Researcher: How does this starting minibinder sit on its target, an archaeal methionine-tRNA ligase?

Target: MSVSEYERISFDKFEAVDLRVAKILDAEVHQSTRKPMYKLTLDLGELGKRTIVAGIGAFYGRDELIGKKIVVVANLAPRTIAGVVSDGMLLAAEDELNVSLIVPDKDAAPGSRIH

Binder: MKGLTKKEKLAVELAIILGDILENIRVHRKYAKKNGASEEEKKEFMSNLFKLSGIRVRRAVKKYSQ

This is the structural model for those sequences.
């Protein structure tokens, strides 16, 4: 693999991505034909409440998700996923052995901007 | 889970995981029937469900093994 295949982005492109802390208020198993999903209700503080659909179903149980603070892309164009408008995207690290939600290390209020 | 042994804590965690699996299967079957899911889609769902649930089980076993 050559160095030219690993494209770099400008800082302006990174700055265009609005990353926020969100608190999970509710999680419901969401319908799907291809993989387990959750419909998550999120508190984004001053940005209000949002619904997202995320394919983290069987990695996390509902009870461990409620109250959890996560990192979301807040300015992603909405998508309809099996009848629900998903208005954002959570971040997770995944390898062959693990799926791990990206979370604030210390206390951070819902809606806090991430740099 | 105060007062529970590690084996008892593991049993509780595994029961929760099984409950989540059953709920996912129930919701999937209803939606797949309604939308006429192909045999490939059904196999893909079950494969994803067990892969993901297996990660949870391994983590629970590791957490309470000692």
């Amino acid at each position: 693999m050559s160095v030219s295949e690993y494209e770099r982005i400008s800082f302006d492109k990174f700055e265009a991505v609005d990353l926020r802390v969100a608190k999970i208020l509710d999680a419901e198993v969401h319908q799907s034909t291809r993989k387990p999903m959750y419909k998550l209700t999120l508190d984004l503080g001053e940005l209000g409440k949002r619904t997202i659909v995320a394919g983290i179903g069987a990695f996390y149980g509902r009870d461990e998700l409620i109250g959890k603070k996560i990192v979301v892309v807040a300015n992603l164009a909405p998508r309809t996923i099996a009848g629900v408008v998903s208005d954002g995207m959570l971040l997770a690290a995944e390898d062959e052995l693990n799926v791990s939600l990206i979370v604030p290390d210390k206390d951070a209020a819902p809606g806090s901007r991430i740099h | 889970m105060k007062g529970l042994t590690k084996k008892e804590k593991l049993a509780v965690e595994l029961a929760i995981i099984l409950g989540d699996i059953l709920e996912n299967i129930r919701v999937h079957r209803k939606y797949a029937k309604k939308n006429g899911a192909s045999e490939e889609e059904k196999k893909e769902f079950m494969s994803n469900l067990f892969k993901l649930s297996g990660i949870r089980v391994r983590r629970a076993v590791k957490k309470y093994s000692q």

Modeller: Two binder helices flank the target's S32 to P36 loop. The first also covers target V29, and the second runs along target A58 to Y60. The structures and binding effects here are all computed, not measured. Each candidate mutates the template, the best binder so far.

Researcher: Take I to E at position 16 and R to K at 56. I16 grazes target D63, while R56 lies against target A58 to Y60 and pairs with its E64. Are they worth keeping?

Modeller: No, predicted binding declines sharply, with no reliable pose. E16 may repel target D63, or lysine may replace arginine poorly.

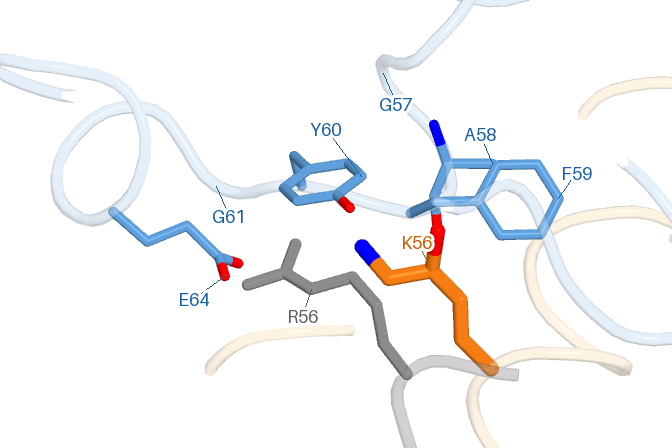
R to K at 56 near target F59 and E64, with the old side chain gray, the new orange and the target blue. Here and below, any dashes link polar atoms that lie close in one sampled model; a bond that most other predictions lack is treated as absent in the text.

Researcher: Try D to E at 20 and N to Q at 48. D20 skims target G61 and R62; N48 hydrogen-bonds to target R34's backbone. Gain, loss or neutral?

Modeller: Neutral, as predicted, so the template stays. The longer E20 bonds to target R62's backbone while Q48 loses its bond, perhaps an even trade.

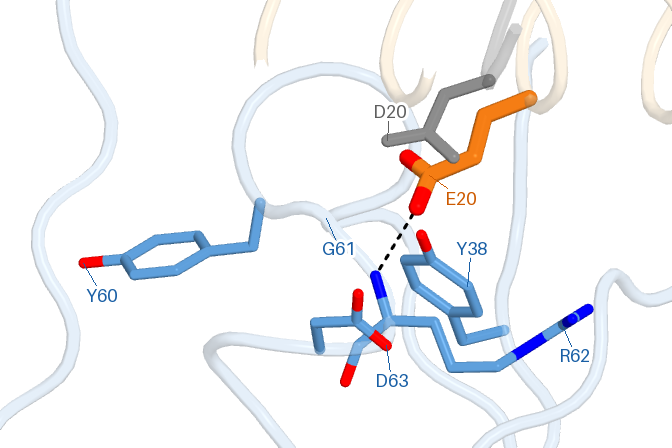
D to E at 20 near target G61 and R62.

Researcher: Does N to F at 24 with F to Y at 45 improve or spoil binding? N24 touches only target V29; F45 lines target T33 to P36.

Modeller: It improves predicted binding, and becomes the template. F24 reaches target V29, P36, Y38, G57 and A58, plausibly burying nonpolar surface that asparagine leaves open. Y45 keeps similar packing but loses a backbone bond to target R34.

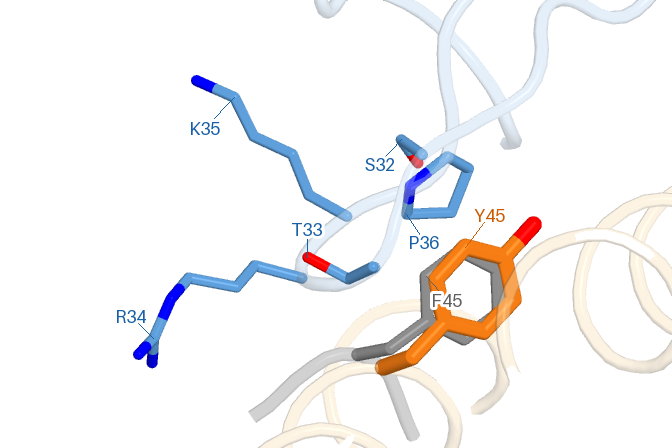
F to Y at 45 beside target S32 to P36.

Researcher: How would binding shift with H to K at 28 and L to Y at 52? H28 bonds to target S32's backbone; L52 rests on target A58 and F59.

Modeller: It would likely weaken. Both add contacts, but binder E41 loses its salt bridge to target R34 and Y45 leaves target T33, which may outweigh the additions.

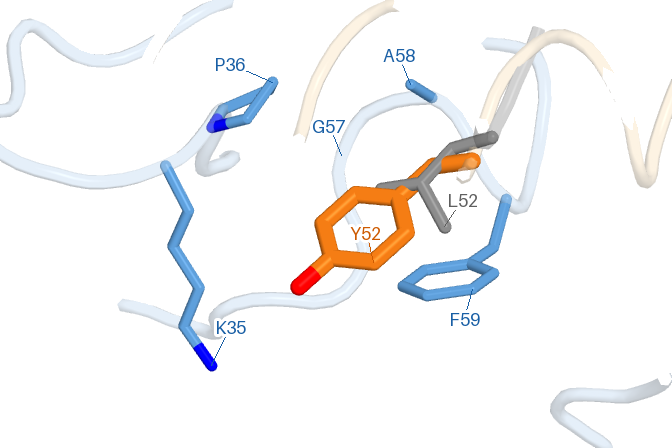
L to Y at 52 near target P36, A58 and F59.

Researcher: Would you keep I to T at 16, beside target D63, with L to E at 52, on target A58 and F59?

Modeller: Yes, predicted binding improves greatly, making this the template. E52 retains the packing and hydrogen-bonds to target A58's backbone, while Y45 regains its backbone bond. T16 hardly makes contact, so E52 is the likelier cause, though it is not isolated.

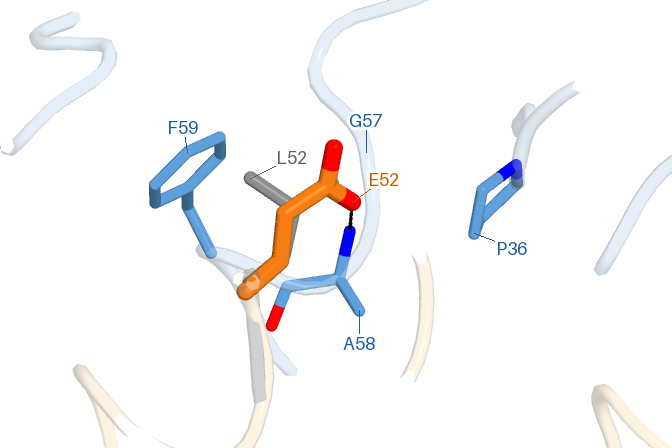
L to E at 52 beside target A58 and F59.

Researcher: Classify F to W at 24 with E to I at 52. F24 sits among target V29, P36, Y38 and A58; E52 bonds to target A58.

Modeller: A large predicted loss. W24 adds target M37, but isoleucine's side chain cannot hydrogen-bond. The missing bond or tryptophan's bulk could be responsible.

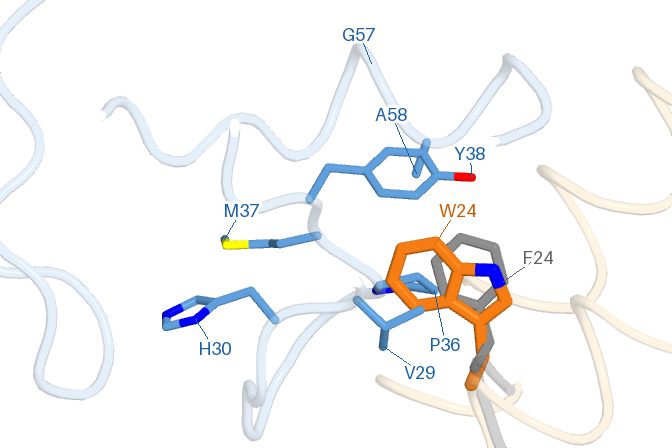
F to W at 24 near target V29, M37 and Y38.

Researcher: L49 touches target P36, and E52 holds target A58. Does L to F at 49 with E to M at 52 help or harm?

Modeller: It badly harms predicted binding, and no trustworthy pose emerges. Losing the polar group at 52 is one possible cause.

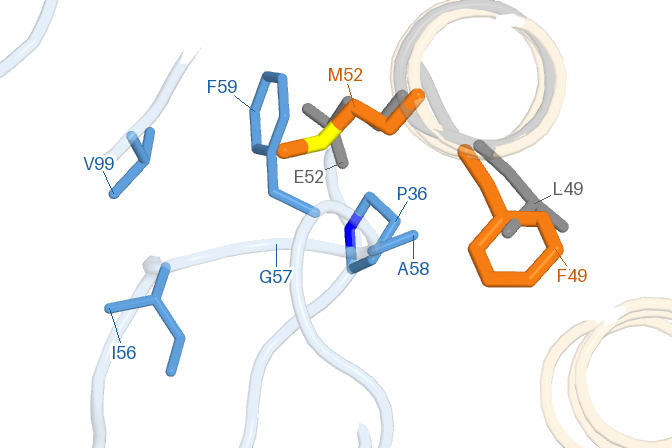
L to F at 49 and E to M at 52, overlaid on the template's pose near target P36 and A58.

Researcher: What happens with Y to W at 45 and S to W at 53? Y45 follows target T33 to P36; S53 brushes target A58.

Modeller: Binding would probably weaken greatly. The placement is uncertain, and either tryptophan might be too large.

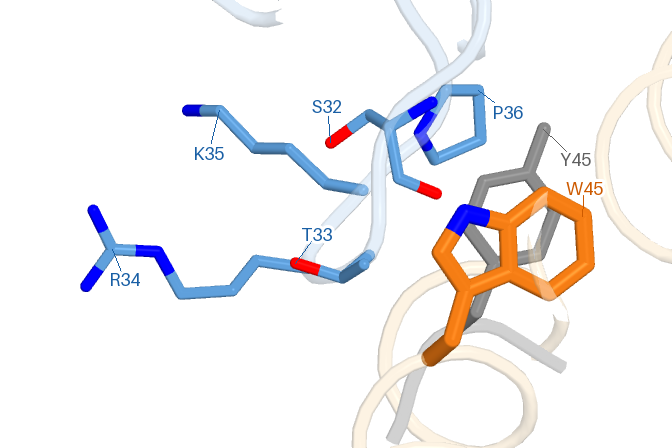
Y to W at 45 beside target S32 to P36.

Researcher: Should we adopt F to M at 24 and E to Y at 41? F24 covers target V29 and Y38; E41 pairs with target R34.

Modeller: No, predicted binding falls steeply, without a dependable pose. Removing both a ring and a charge partner may explain it.

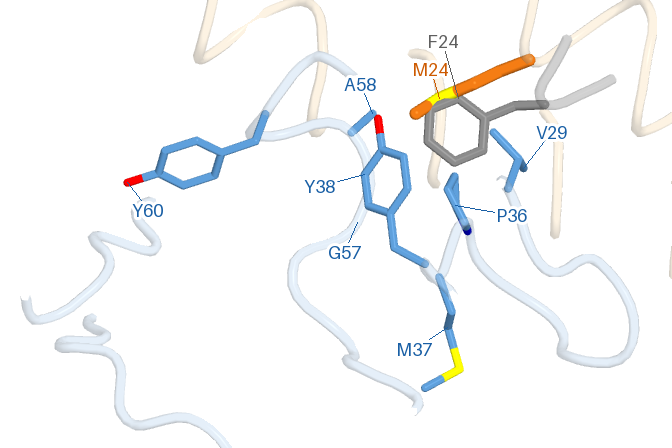
F to M at 24 near target V29, P36 and Y38.

Researcher: How would you label F to N at 24 with Y to F at 45? These replace the rings on target Y38 and R34, respectively, with the starting residues.

Modeller: A large loss in the prediction. F45 preserves tyrosine's contacts, whereas N24 keeps only target V29, which points to position 24.

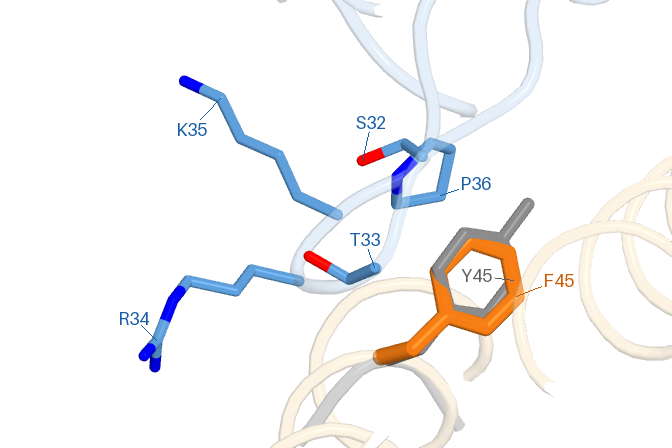
Y to F at 45 beside target T33 to P36.

Researcher: E44 salt-bridges target R34, and R56 now leans on target F59 and Y60. Is binding better or worse with E to P at 44 and R to Q at 56?

Modeller: Far worse, as modelled, with no credible pose. Proline removes the charge and may disrupt the helix, though glutamine could also contribute.

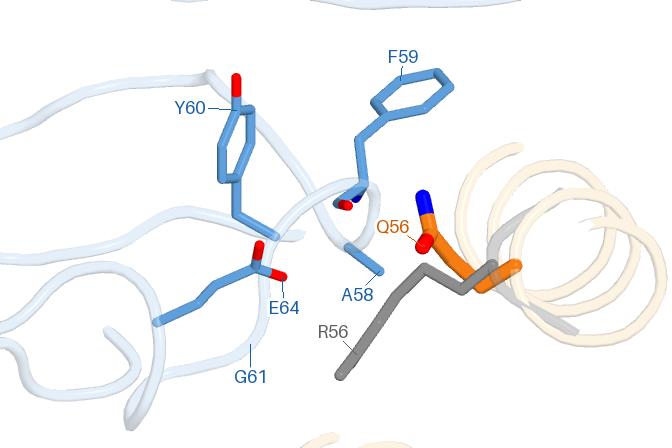
R to Q at 56, overlaid on the template's pose near target F59 and Y60.

Researcher: Where does binding go with F to L at 24 and E to D at 41? F24 reaches target Y38; E41 contacts target T33 and R34.

Modeller: It would likely weaken. L24 falls short of target Y38, and D41 loses target T33 and the salt bridge. Either shortening could matter.

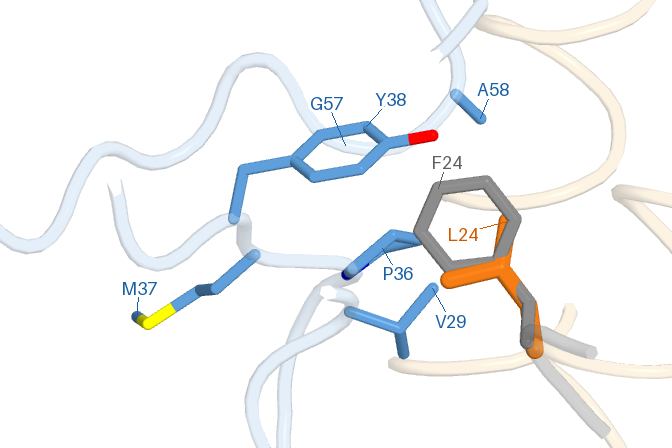
F to L at 24 near target V29, P36 and Y38.

Researcher: Is Y to V at 45 with E to W at 52 worth having? The old residues bond to target R34 and A58, respectively.

Modeller: No, expected binding drops heavily and the pose is unresolved. Valine may cover too little of the loop, and tryptophan may crowd target A58.

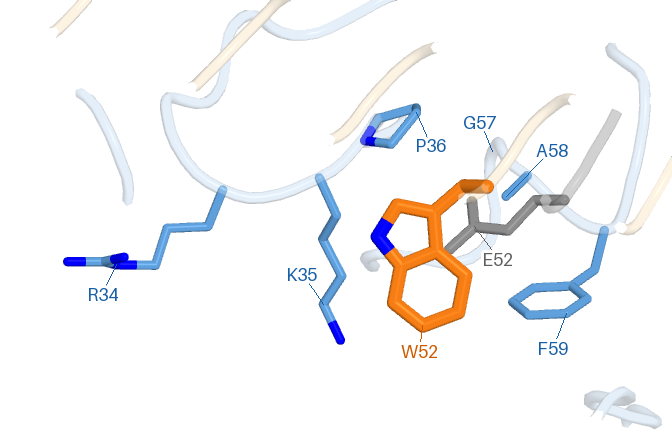
E to W at 52 near target P36, A58 and F59.

Researcher: Gain, loss or neutral for E to D at 41 with Y to F at 45? Both old residues touch target T33 and R34.

Modeller: Computed as neutral; the template stands. F45 keeps its contacts, although binder positions 41 and 44 both lose their salt bridges. Those bridges and the tyrosine hydroxyl seem dispensable here, suggesting that position 24 drives the earlier losses involving D41 or F45.

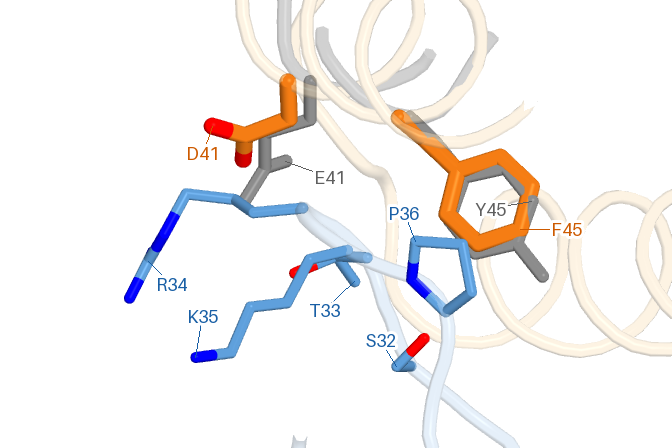
E to D at 41 and Y to F at 45 beside target T33 and R34.

Researcher: Does H to E at 28 with R to N at 56 aid or spoil binding? H28 contacts target S32 and T33; R56 contacts target F59 and Y60.

Modeller: It severely spoils predicted binding. With no convincing pose the cause is unclear, though every candidate replacing R56 has fared badly, always alongside another mutation.

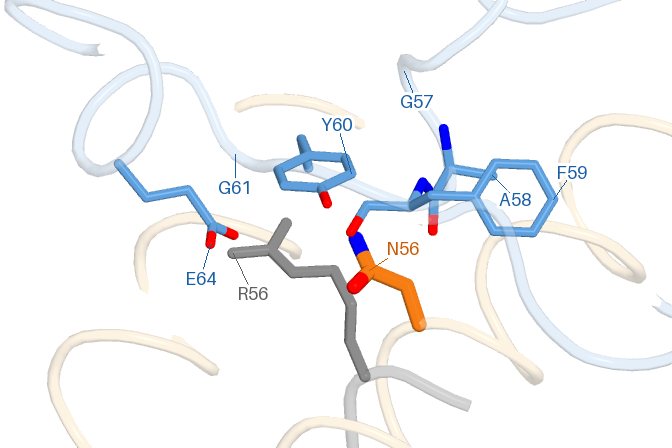
R to N at 56 near target F59, Y60 and E64.

Researcher: How does binding respond to L to W at 49, on target P36, with E to M at 52, on target A58 and F59?

Modeller: It would probably weaken. W49 still touches only target P36. M52 packs more widely but forms no backbone bond, and new contacts elsewhere apparently fail to compensate.

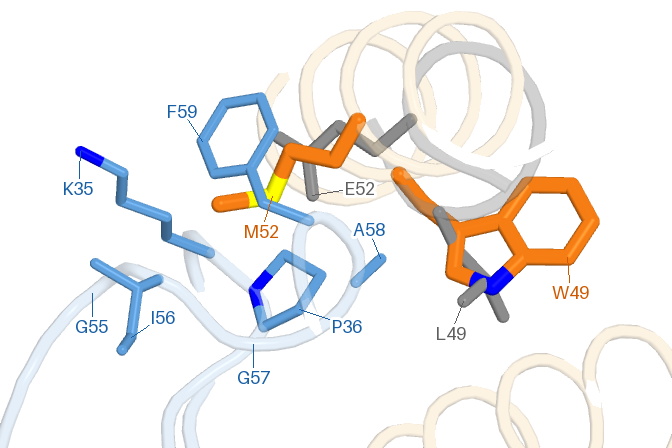
L to W at 49 and E to M at 52 near target P36 and A58.

Researcher: Would E to V at 44 and E to R at 52 be worth adopting? E44 pairs with target R34; E52 bonds to target A58.

Modeller: Not especially; predicted binding barely changes, so the template remains. V44 gives up the salt bridge, while R52 bonds to the backbone of target P36, G55 and G57. Backbone bonding may matter more at 52 than the sign of the charge.

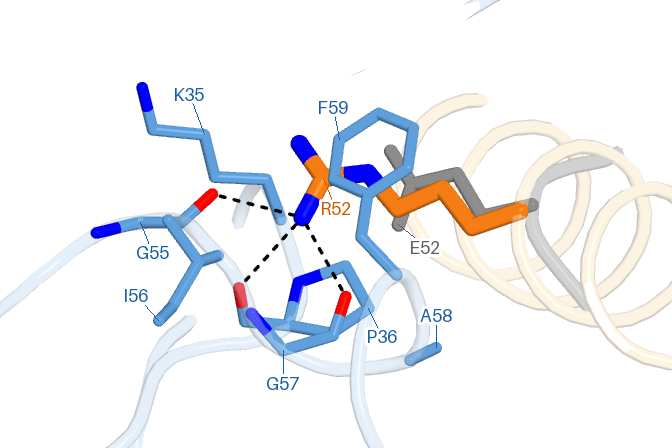
E to R at 52 near target P36, G55 and G57.

Researcher: Classify N to K at 35 with N to S at 48. N35 has no stable contact; N48 bonds to target R34's backbone.

Modeller: A predicted gain, and the new template. Binder K35 reaches target T33, E41 hydrogen-bonds to that threonine, and Y45 extends to target S32. S48 gives up the bond. A snugger fit around the loop may explain this, but neither mutation is isolated.

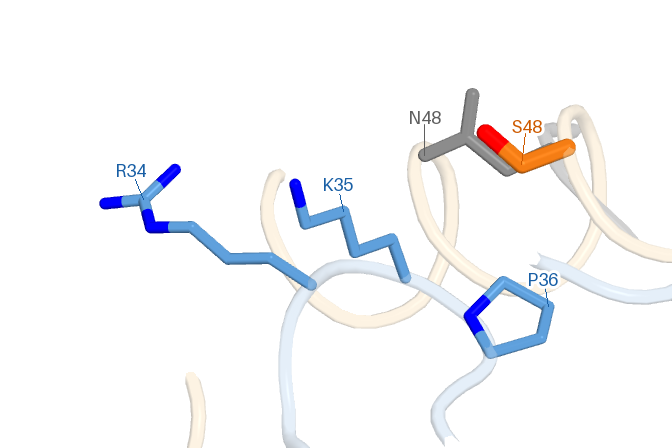
N to S at 48 near target R34 to P36.

Researcher: Which design comes out best?

Modeller: That last one, predicted to bind far better than the start, with a confidently modelled interface. It carries T16, F24, K35, Y45, S48 and E52.

Final binder: MKGLTKKEKLAVELATILGDILEFIRVHRKYAKKKGASEEEKKEYMSSLFKESGIRVRRAVKKYSQ

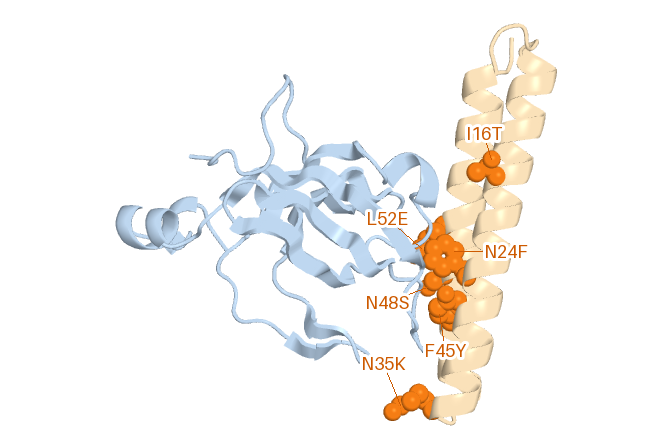
The final complex, with the target pale blue, the binder pale orange and mutated side chains as orange spheres.

Researcher: What does this target want from a binder?

Modeller: The predictions favor phenylalanine at 24, among target V29, P36, Y38 and A58, and tyrosine or phenylalanine at 45, along the target's T33 to P36 loop. At 52 they favor glutamate, or possibly arginine, bonding to the target's backbone. Binder H28, Y31, K35 and E41 surround target T33, and R56 seems best retained against target F59 and Y60.

The salt bridges to target R34 look negotiable, as does the bond from position 48. The predictions disfavor hydrophobic residues at 52, smaller side chains at 24, added tryptophans and proline at 44, although all this rests on paired mutations.